# Minibinder variants against a bacterial dual OB-containing domain protein

The target is a bacterial dual OB-containing domain protein. Its binding site combines a hydrophobic loop with nearby strands and several polar and positively charged side chains.

Target sequence: MNVLIVGRTKMSGSARCIGGLLPDGSSVRLTKATGHWDTNTPLQVGQVWDIDFDAATQLNPPHVEDVIVKNASLVSTSNNIAADIRSTITPWKGSIGNIFQGLLGFTGGNNGYISKYRGVPDRSTWFWEPDKDLTLRSDNKHYDYKSFFIKRGLSYVGEVPPIPVIAAGTLVRVSLARWWRPDDAPDLEERCYLQLSGWF

Starting binder, 84 residues: QYKPVKITPEEIKETVDAFRFMVAVKKDILKHGKAKNFTAEQVKIYEEYVKGIKELNPKAKEQLKAIMKKYLSEEDYQVVLLFL

Predicted starting complex, target first:
Amino acid sequence: MNVLIVGRTKMSGSARCIGGLLPDGSSVRLTKATGHWDTNTPLQVGQVWDIDFDAATQLNPPHVEDVIVKNASLVSTSNNIAADIRSTITPWKGSIGNIFQGLLGFTGGNNGYISKYRGVPDRSTWFWEPDKDLTLRSDNKHYDYKSFFIKRGLSYVGEVPPIPVIAAGTLVRVSLARWWRPDDAPDLEERCYLQLSGWF
Amino acid sequence: QYKPVKITPEEIKETVDAFRFMVAVKKDILKHGKAKNFTAEQVKIYEEYVKGIKELNPKAKEQLKAIMKKYLSEEDYQVVLLFL
């Protein structure tokens, strides 16, 4: 099946998460039967690959997009990734408060998250056209969505070096990290932290 | 040079909710000398909002005063004016 690669994001160390878009508009999280993709994987954003995959046997909402790759061969490279995505799906539009079914919470440090307390959205990744600029925070690791005095942040996890401003209306890919709790905060509820994986 | 801020109903709601929160924290501080009824995380959010308001230009502050006067009680609006 032809898969457009739409995400290549950092994990711990040299590990990489790879996101794909199917011709029917479904998102997939391309996984391996064993181990993780790493920096040596040839899968690059904008490439179309013919991929043979199986459905994952255990899905943990909101991470319902997992598939297990069996075979992959390069078919082509898109000339206009944003146009190809927009022809296939309808992105979310508007404020950051509307993405992921409006279920996002924000930490005291202005970082977005999902929790079971707030409710779990129906997916862990999608496309969004923000109604405001996303501005790189001074840490070079987050982007801030600002409405008046309210900052709401996304962790930048893309492999591509961050740019200072992602202009309003830019097609971006947003995602939720796996359920996680810090080792030093065992009483904290698990959260899926909001991530920005790239722009097109 | 100046571009008017386009305000959506969702942005209005978010901003009103943020000021209701800030008013509640401010009232607690005025009554008890500290944010007695709020978590450390909530106090951190409050402090970030206060900082962000100080960075707003005068036109944005005037716009927020008009919005808050429309949607808040007179008592809460007077507390909002302490931030703007």

All structures and binding effects described here come from computation rather than measurement.

In the starting model, the target's loop residues Phe148 and Phe149 nestle among three binder helices, with target Ile150 alongside. Binder helix 1 forms salt bridges with target Lys132 and Arg152, while helix 2 rests against target Thr107 and Gly108. Every edit is to the binder, and each mutant is built from and compared with the reference, meaning the best design so far.

## 1. Tyr49 to Ala, Leu64 to Phe

Status of Tyr49 to Ala with Leu64 to Phe: predicted affinity greatly diminished versus the reference. Before the edits, Tyr49 on binder helix 2 packs against target Phe149 and Ile150, and Leu64 on helix 3 meets target Phe148 and Phe149. The mutant cannot be placed reliably on the target. Alanine may leave a cavity, while phenylalanine may crowd the same hydrophobic cluster. Neither edit is kept.

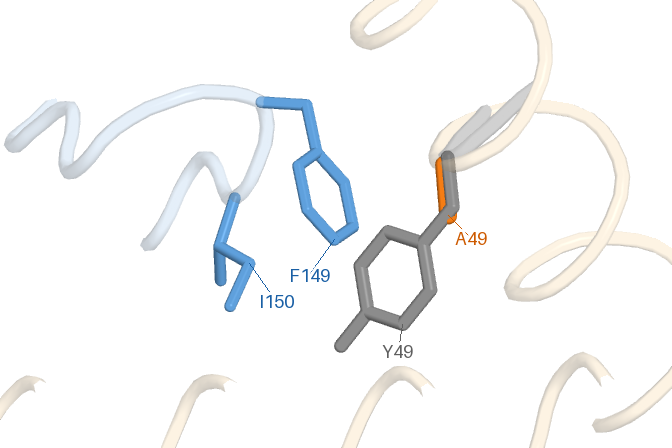
Tyr49 to Ala overlaid on the reference pose, with the old side chain in gray, the new one in orange, and target Phe149 and Ile150 in blue. Here and below, any dashes link polar atoms that lie close in one sampled model; the text counts only contacts that most of the models share.

## 2. Glu11 to Met, Gly52 to Arg

The binder carrying Glu11 to Met and Gly52 to Arg is predicted to lose much of its affinity. Glu11 on binder helix 1 forms a salt bridge with target Lys132 and a hydrogen bond to target Ser147, which methionine cannot reproduce. Binder Gly52 only grazes target Phe149, so arginine could bring bulk and charge beside that ring. With no dependable model of the complex, either edit could be responsible, and both are dropped.

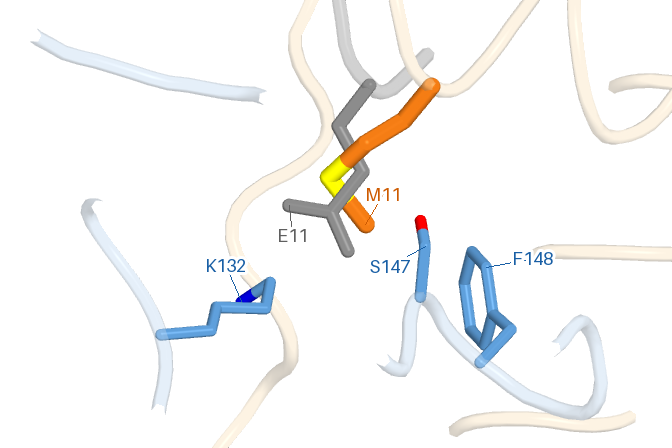
Glu11 to Met, with target Lys132, Ser147 and Phe148.

## 3. Thr15 to Gln, Glu55 to Asp

Our model suggests that Thr15 to Gln with Glu55 to Asp severely hinders recognition of the target. Thr15 on binder helix 1 lies against target Phe149, whereas Glu55 on helix 2 just reaches target Lys146. A longer polar side chain may fit poorly beside the ring, and the shorter acid may fall short of the lysine. No convincing bound arrangement emerges, and the reference stands.

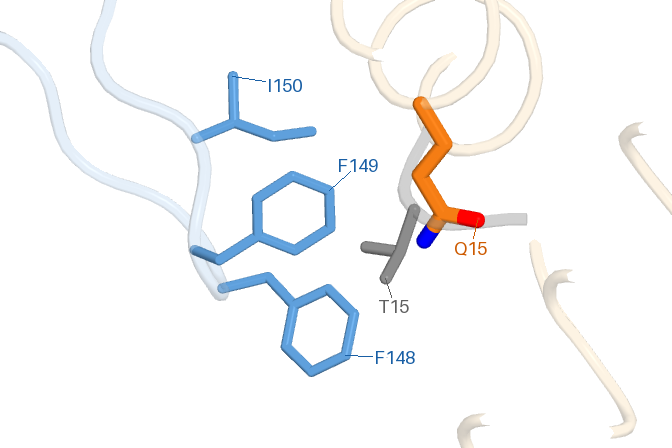
Thr15 to Gln, with target Phe148, Phe149 and Ile150.

## 4. Thr15 to Lys, Phe19 to Tyr, Glu41 to Pro

Status of Thr15 to Lys, Phe19 to Tyr and Glu41 to Pro: computed affinity sharply reduced. In the reference, binder Thr15 and Phe19 touch target Phe149, and binder Glu41 hydrogen-bonds to the backbone of target Gly108. Lysine and tyrosine would add a charge and a hydroxyl to a nonpolar contact, while proline could disturb helix 2. The mutant's placement is too uncertain to separate these effects, and it is discarded.

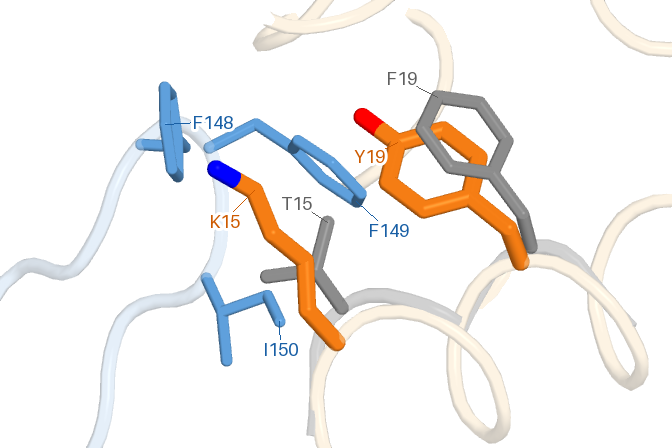
Thr15 to Lys and Phe19 to Tyr overlaid on the reference pose, with target Phe148, Phe149 and Ile150.

## 5. Ile45 to Gln, Gln63 to Leu

The mutant with Ile45 to Gln and Gln63 to Leu gains predicted affinity. On binder helix 2, isoleucine rests on target Thr107 and Gly108; glutamine keeps the Gly108 contact and adds a hydrogen bond to target Asn110. On helix 3, Leu63 meets target Phe148 as glutamine does, but offers a nonpolar surface.

Elsewhere, binder Val5, Glu10 and Lys44 gain contacts with target Phe148, Ser95 and Gly109, respectively, while binder Met22 leaves target Phe149. Each edit plausibly matches its surroundings better, though neither is tested alone. This mutant becomes the reference.

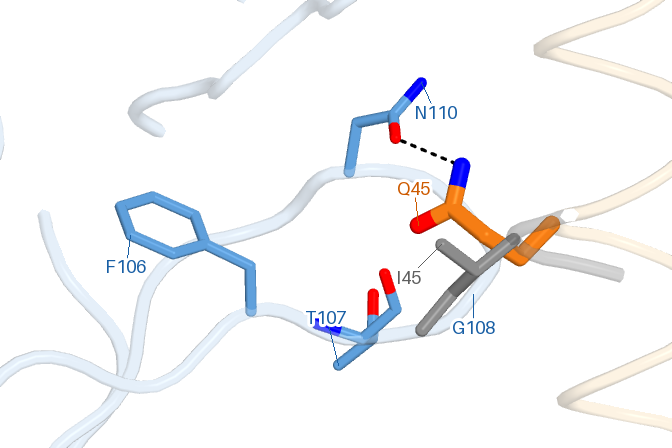
Ile45 to Gln, with target Phe106, Thr107, Gly108 and Asn110.

## 6. Glu11 to Trp, Ile53 to Leu

Our model suggests that Glu11 to Trp with Ile53 to Leu strongly impairs recognition. Tryptophan is bulky and lacks the carboxylate that links binder Glu11 to target Lys132 and Ser147. The helix 2 edit is milder, reshaping a hydrophobic side chain that touches target Phe149. Losing the acid seems the likelier cause, but there is no trustworthy pose to inspect. Both edits are set aside.

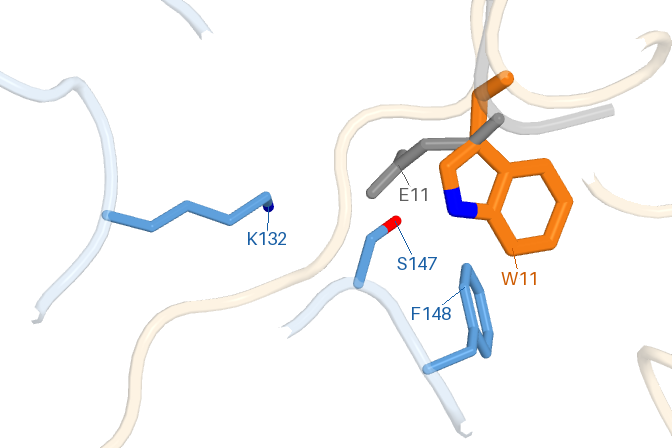
Glu11 to Trp overlaid on the reference pose, with target Lys132, Ser147 and Phe148.

## 7. Ile7 to Leu, Thr15 to Ile

Status of Ile7 to Leu with Thr15 to Ile: predicted affinity diminished. Ile7, in a binder loop, touches target Phe148, but leucine makes no lasting contact here. Binder position 15 switches from target Phe149 to Phe148. The binder also loses the Val5 contact and the hydrogen bonds from Glu10 and Glu11 to target Ser95 and Ser147. The larger Ile15 may nudge helix 1 out of position. The reference is unchanged.

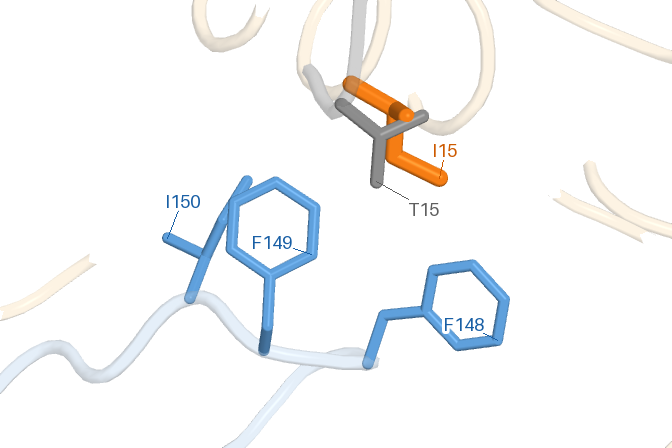
Thr15 to Ile, with target Phe148, Phe149 and Ile150.

## 8. Lys6 to Tyr, Thr15 to Trp, Glu48 to Gln

The binder with Lys6 to Tyr, Thr15 to Trp and Glu48 to Gln suffers a large loss of computed affinity. Binder Lys6 merely brushes target Phe148, as binder Glu48 does target Gly108 and Asn110. Binder Thr15 sits directly against target Phe149, where tryptophan probably lacks room. The complex cannot be modelled with confidence, and none of the edits is carried forward.

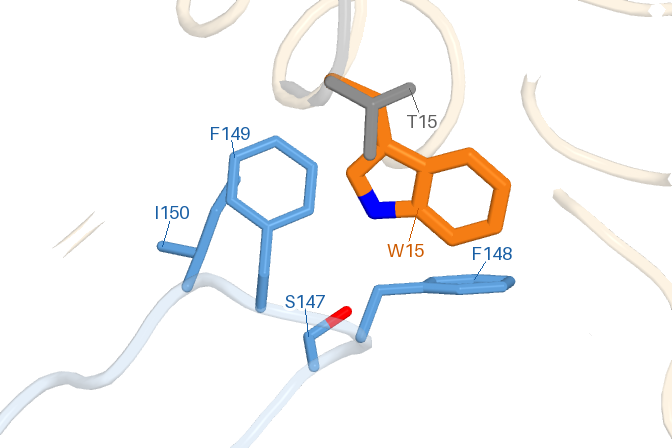
Thr15 to Trp overlaid on the reference pose, with target Ser147, Phe148, Phe149 and Ile150.

## 9. Glu11 to Lys, Leu56 to Ile

Our model suggests that Glu11 to Lys with Leu56 to Ile greatly weakens recognition. The charge reversal would replace a salt bridge to target Lys132 with repulsion. Leu56, in a binder loop, spans target Phe148 and Phe149, and isoleucine's different branching may spoil that fit. No reliable binding mode is found, so the reference stays.

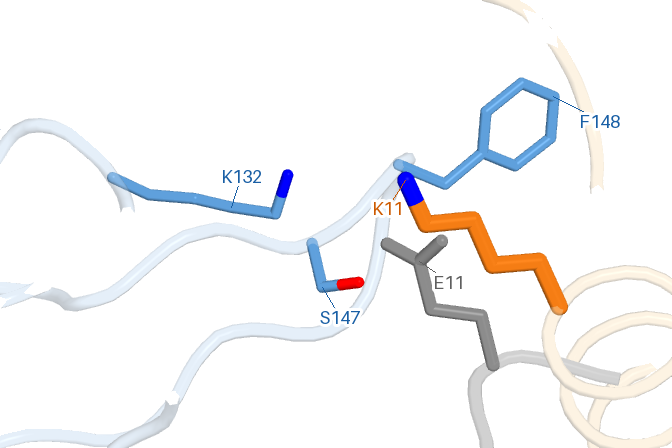
Glu11 to Lys, with target Lys132, Ser147 and Phe148.

## 10. Ala18 to Thr, Lys44 to Glu, Leu63 to Gln

Status of Ala18 to Thr, Lys44 to Glu and Leu63 to Gln: predicted affinity roughly retained. Binder Thr18 keeps alanine's contacts with target Phe149 and Ile150, Glu44 holds target Gly108 but not Gly109, and Gln63 still meets target Phe148.

Binder Glu14 and Met22 gain packing, and Gln45 bonds to the backbone of target Thr107. Meanwhile, binder Glu10, Thr15 and Glu55 lose interactions with target Ser95, Phe149 and Lys146, respectively. Gains and losses may cancel, and the edits are not adopted.

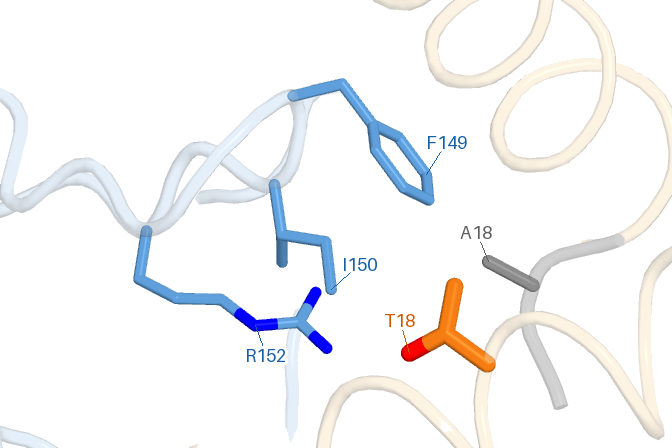
Ala18 to Thr, with target Phe149, Ile150 and Arg152.

## 11. Glu11 to Tyr, Gln45 to Asp

The mutant with Glu11 to Tyr and Gln45 to Asp is expected to bind far more weakly. Tyrosine gives up the charge pairing with target Lys132. Binder Gln45 lies on target Gly108 and bonds to target Asn110, whereas aspartate is shorter, charged and unable to donate a side-chain hydrogen bond. Either change could explain why no clear pose emerges. Neither is kept.

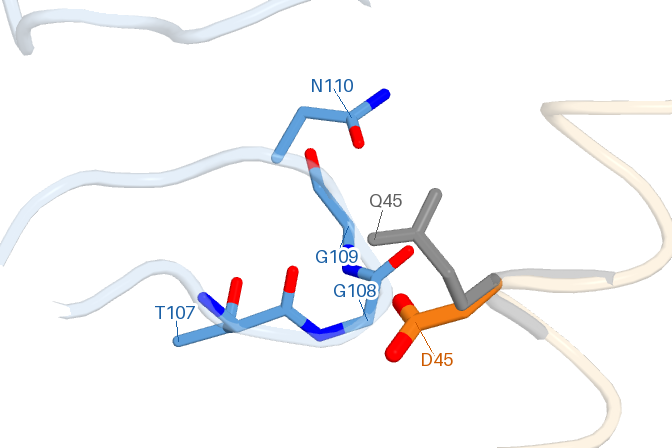
Gln45 to Asp overlaid on the reference pose, with target Thr107, Gly108, Gly109 and Asn110.

## 12. Ala18 to Val, Phe19 to Val

Our model suggests that Ala18 to Val with Phe19 to Val enhances recognition of the target. These neighbors on binder helix 1 keep their partners: both touch target Phe149, and position 18 also touches target Ile150. Enlarging one while shrinking the other may seat the helix more snugly.

Binder Glu14 now reaches target Ile150, Met22 regains target Phe149, and Thr15 shifts from that ring to target Phe148. Binder Val5 and Lys44 lose target Phe148 and Gly109, respectively. Both valines enter the reference.

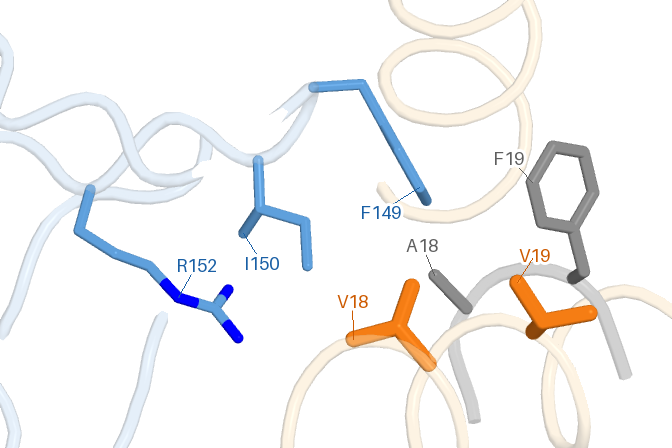
Ala18 to Val and Phe19 to Val, with target Phe149, Ile150 and Arg152.

## 13. Ile7 to Leu, Lys44 to Leu, Lys59 to Val

Status of Ile7 to Leu, Lys44 to Leu and Lys59 to Val: modelled affinity improved over the reference. Binder Leu7 maintains contact with target Phe148 this time, and binder Val5 rejoins it, so the setback in mutant 7 may reflect Ile15 or the different background. Binder Leu44 covers target Gly108 as lysine does, perhaps more favorably without the charge. Position 59 on helix 3 has no persistent target contact before or after, so contacts cannot explain any effect there. All three edits are carried forward.

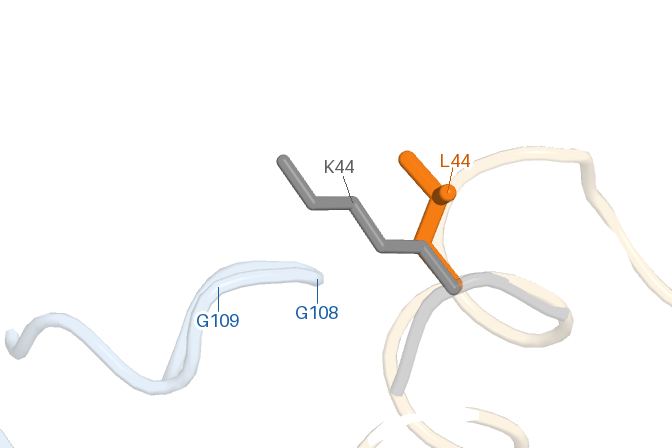
Lys44 to Leu, with target Gly108 and Gly109.

## 14. Met22 to Arg, Ala60 to Met

The binder bearing Met22 to Arg and Ala60 to Met loses a great deal of predicted affinity. Met22 on binder helix 1 presses against target Phe149, while Ala60 on helix 3 sits at the edge of target Phe148. Arginine may bury a charge and methionine may overfill the pocket, though the bound geometry is uncertain. The reference stands.

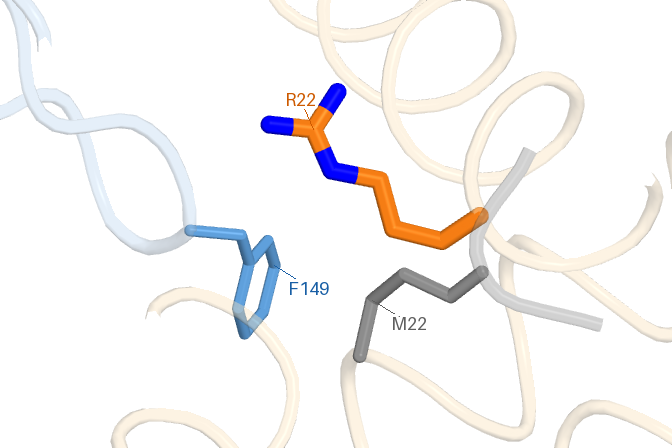
Met22 to Arg, with target Phe149.

## 15. Glu10 to Asp, Leu63 to Phe

Our model suggests that Glu10 to Asp with Leu63 to Phe has little effect on recognition. The shorter acid on binder helix 1 loses the hydrogen bond to target Ser95, while phenylalanine takes over leucine's contact with target Phe148. The bond may be dispensable, or the new ring may compensate for it. Neither edit is adopted.

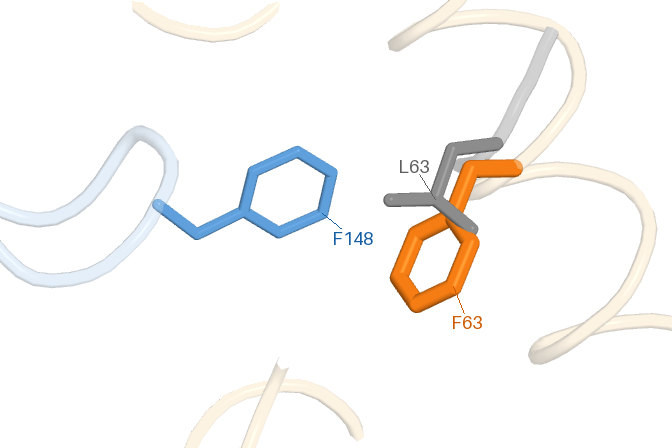
Leu63 to Phe, with target Phe148.

## What this target wants from a binder

Mutant 13 is the best design overall, with a confidently modelled interface and predicted binding far better than the start. It differs from the start by Leu7, Val18, Val19, Leu44, Gln45, Val59 and Leu63.

Final binder: QYKPVKLTPEEIKETVDVVRFMVAVKKDILKHGKAKNFTAEQVLQYEEYVKGIKELNPVAKELLKAIMKKYLSEEDYQVVLLFL

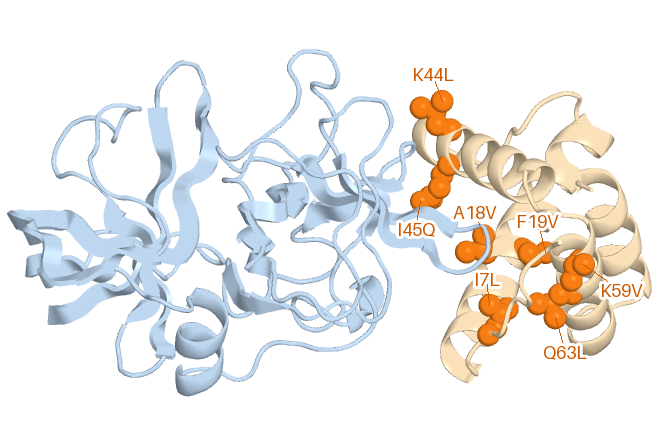
The final complex, with the target in pale blue, the binder in pale orange and side chains that differ from the start as orange spheres.

The predictions favor a closely fitted hydrophobic pocket around the target's two loop phenylalanines. Binder Val5, Leu7, Thr15, Leu63 and Leu64 surround target Phe148. Binder Val18, Val19, Met22, Tyr49 and Ile53 enclose target Phe149, and binder Leu56 spans both rings. Aliphatic side chains suit most of this pocket, with a small threonine at 15 and an aromatic at 49. Position 63 appears more tolerant.

Around the pocket, the models favor specific polar partners. Binder Glu11 engages target Lys132 and Ser147, Glu14 pairs with target Arg152, and Glu41 with target Arg191. Binder Leu44 covers target Gly108, beside the neutral amide of binder Gln45, which in the final model bonds to the backbone of target Phe106 and Thr107.

The predictions argue against replacing binder Glu11 or enlarging Thr15, since every mutant that does so fares worse. They also caution against charge beside the target's rings, a cavity at binder position 49, aspartate at 45 and proline in helix 2. Because the edits always come in combination, these preferences remain inferences.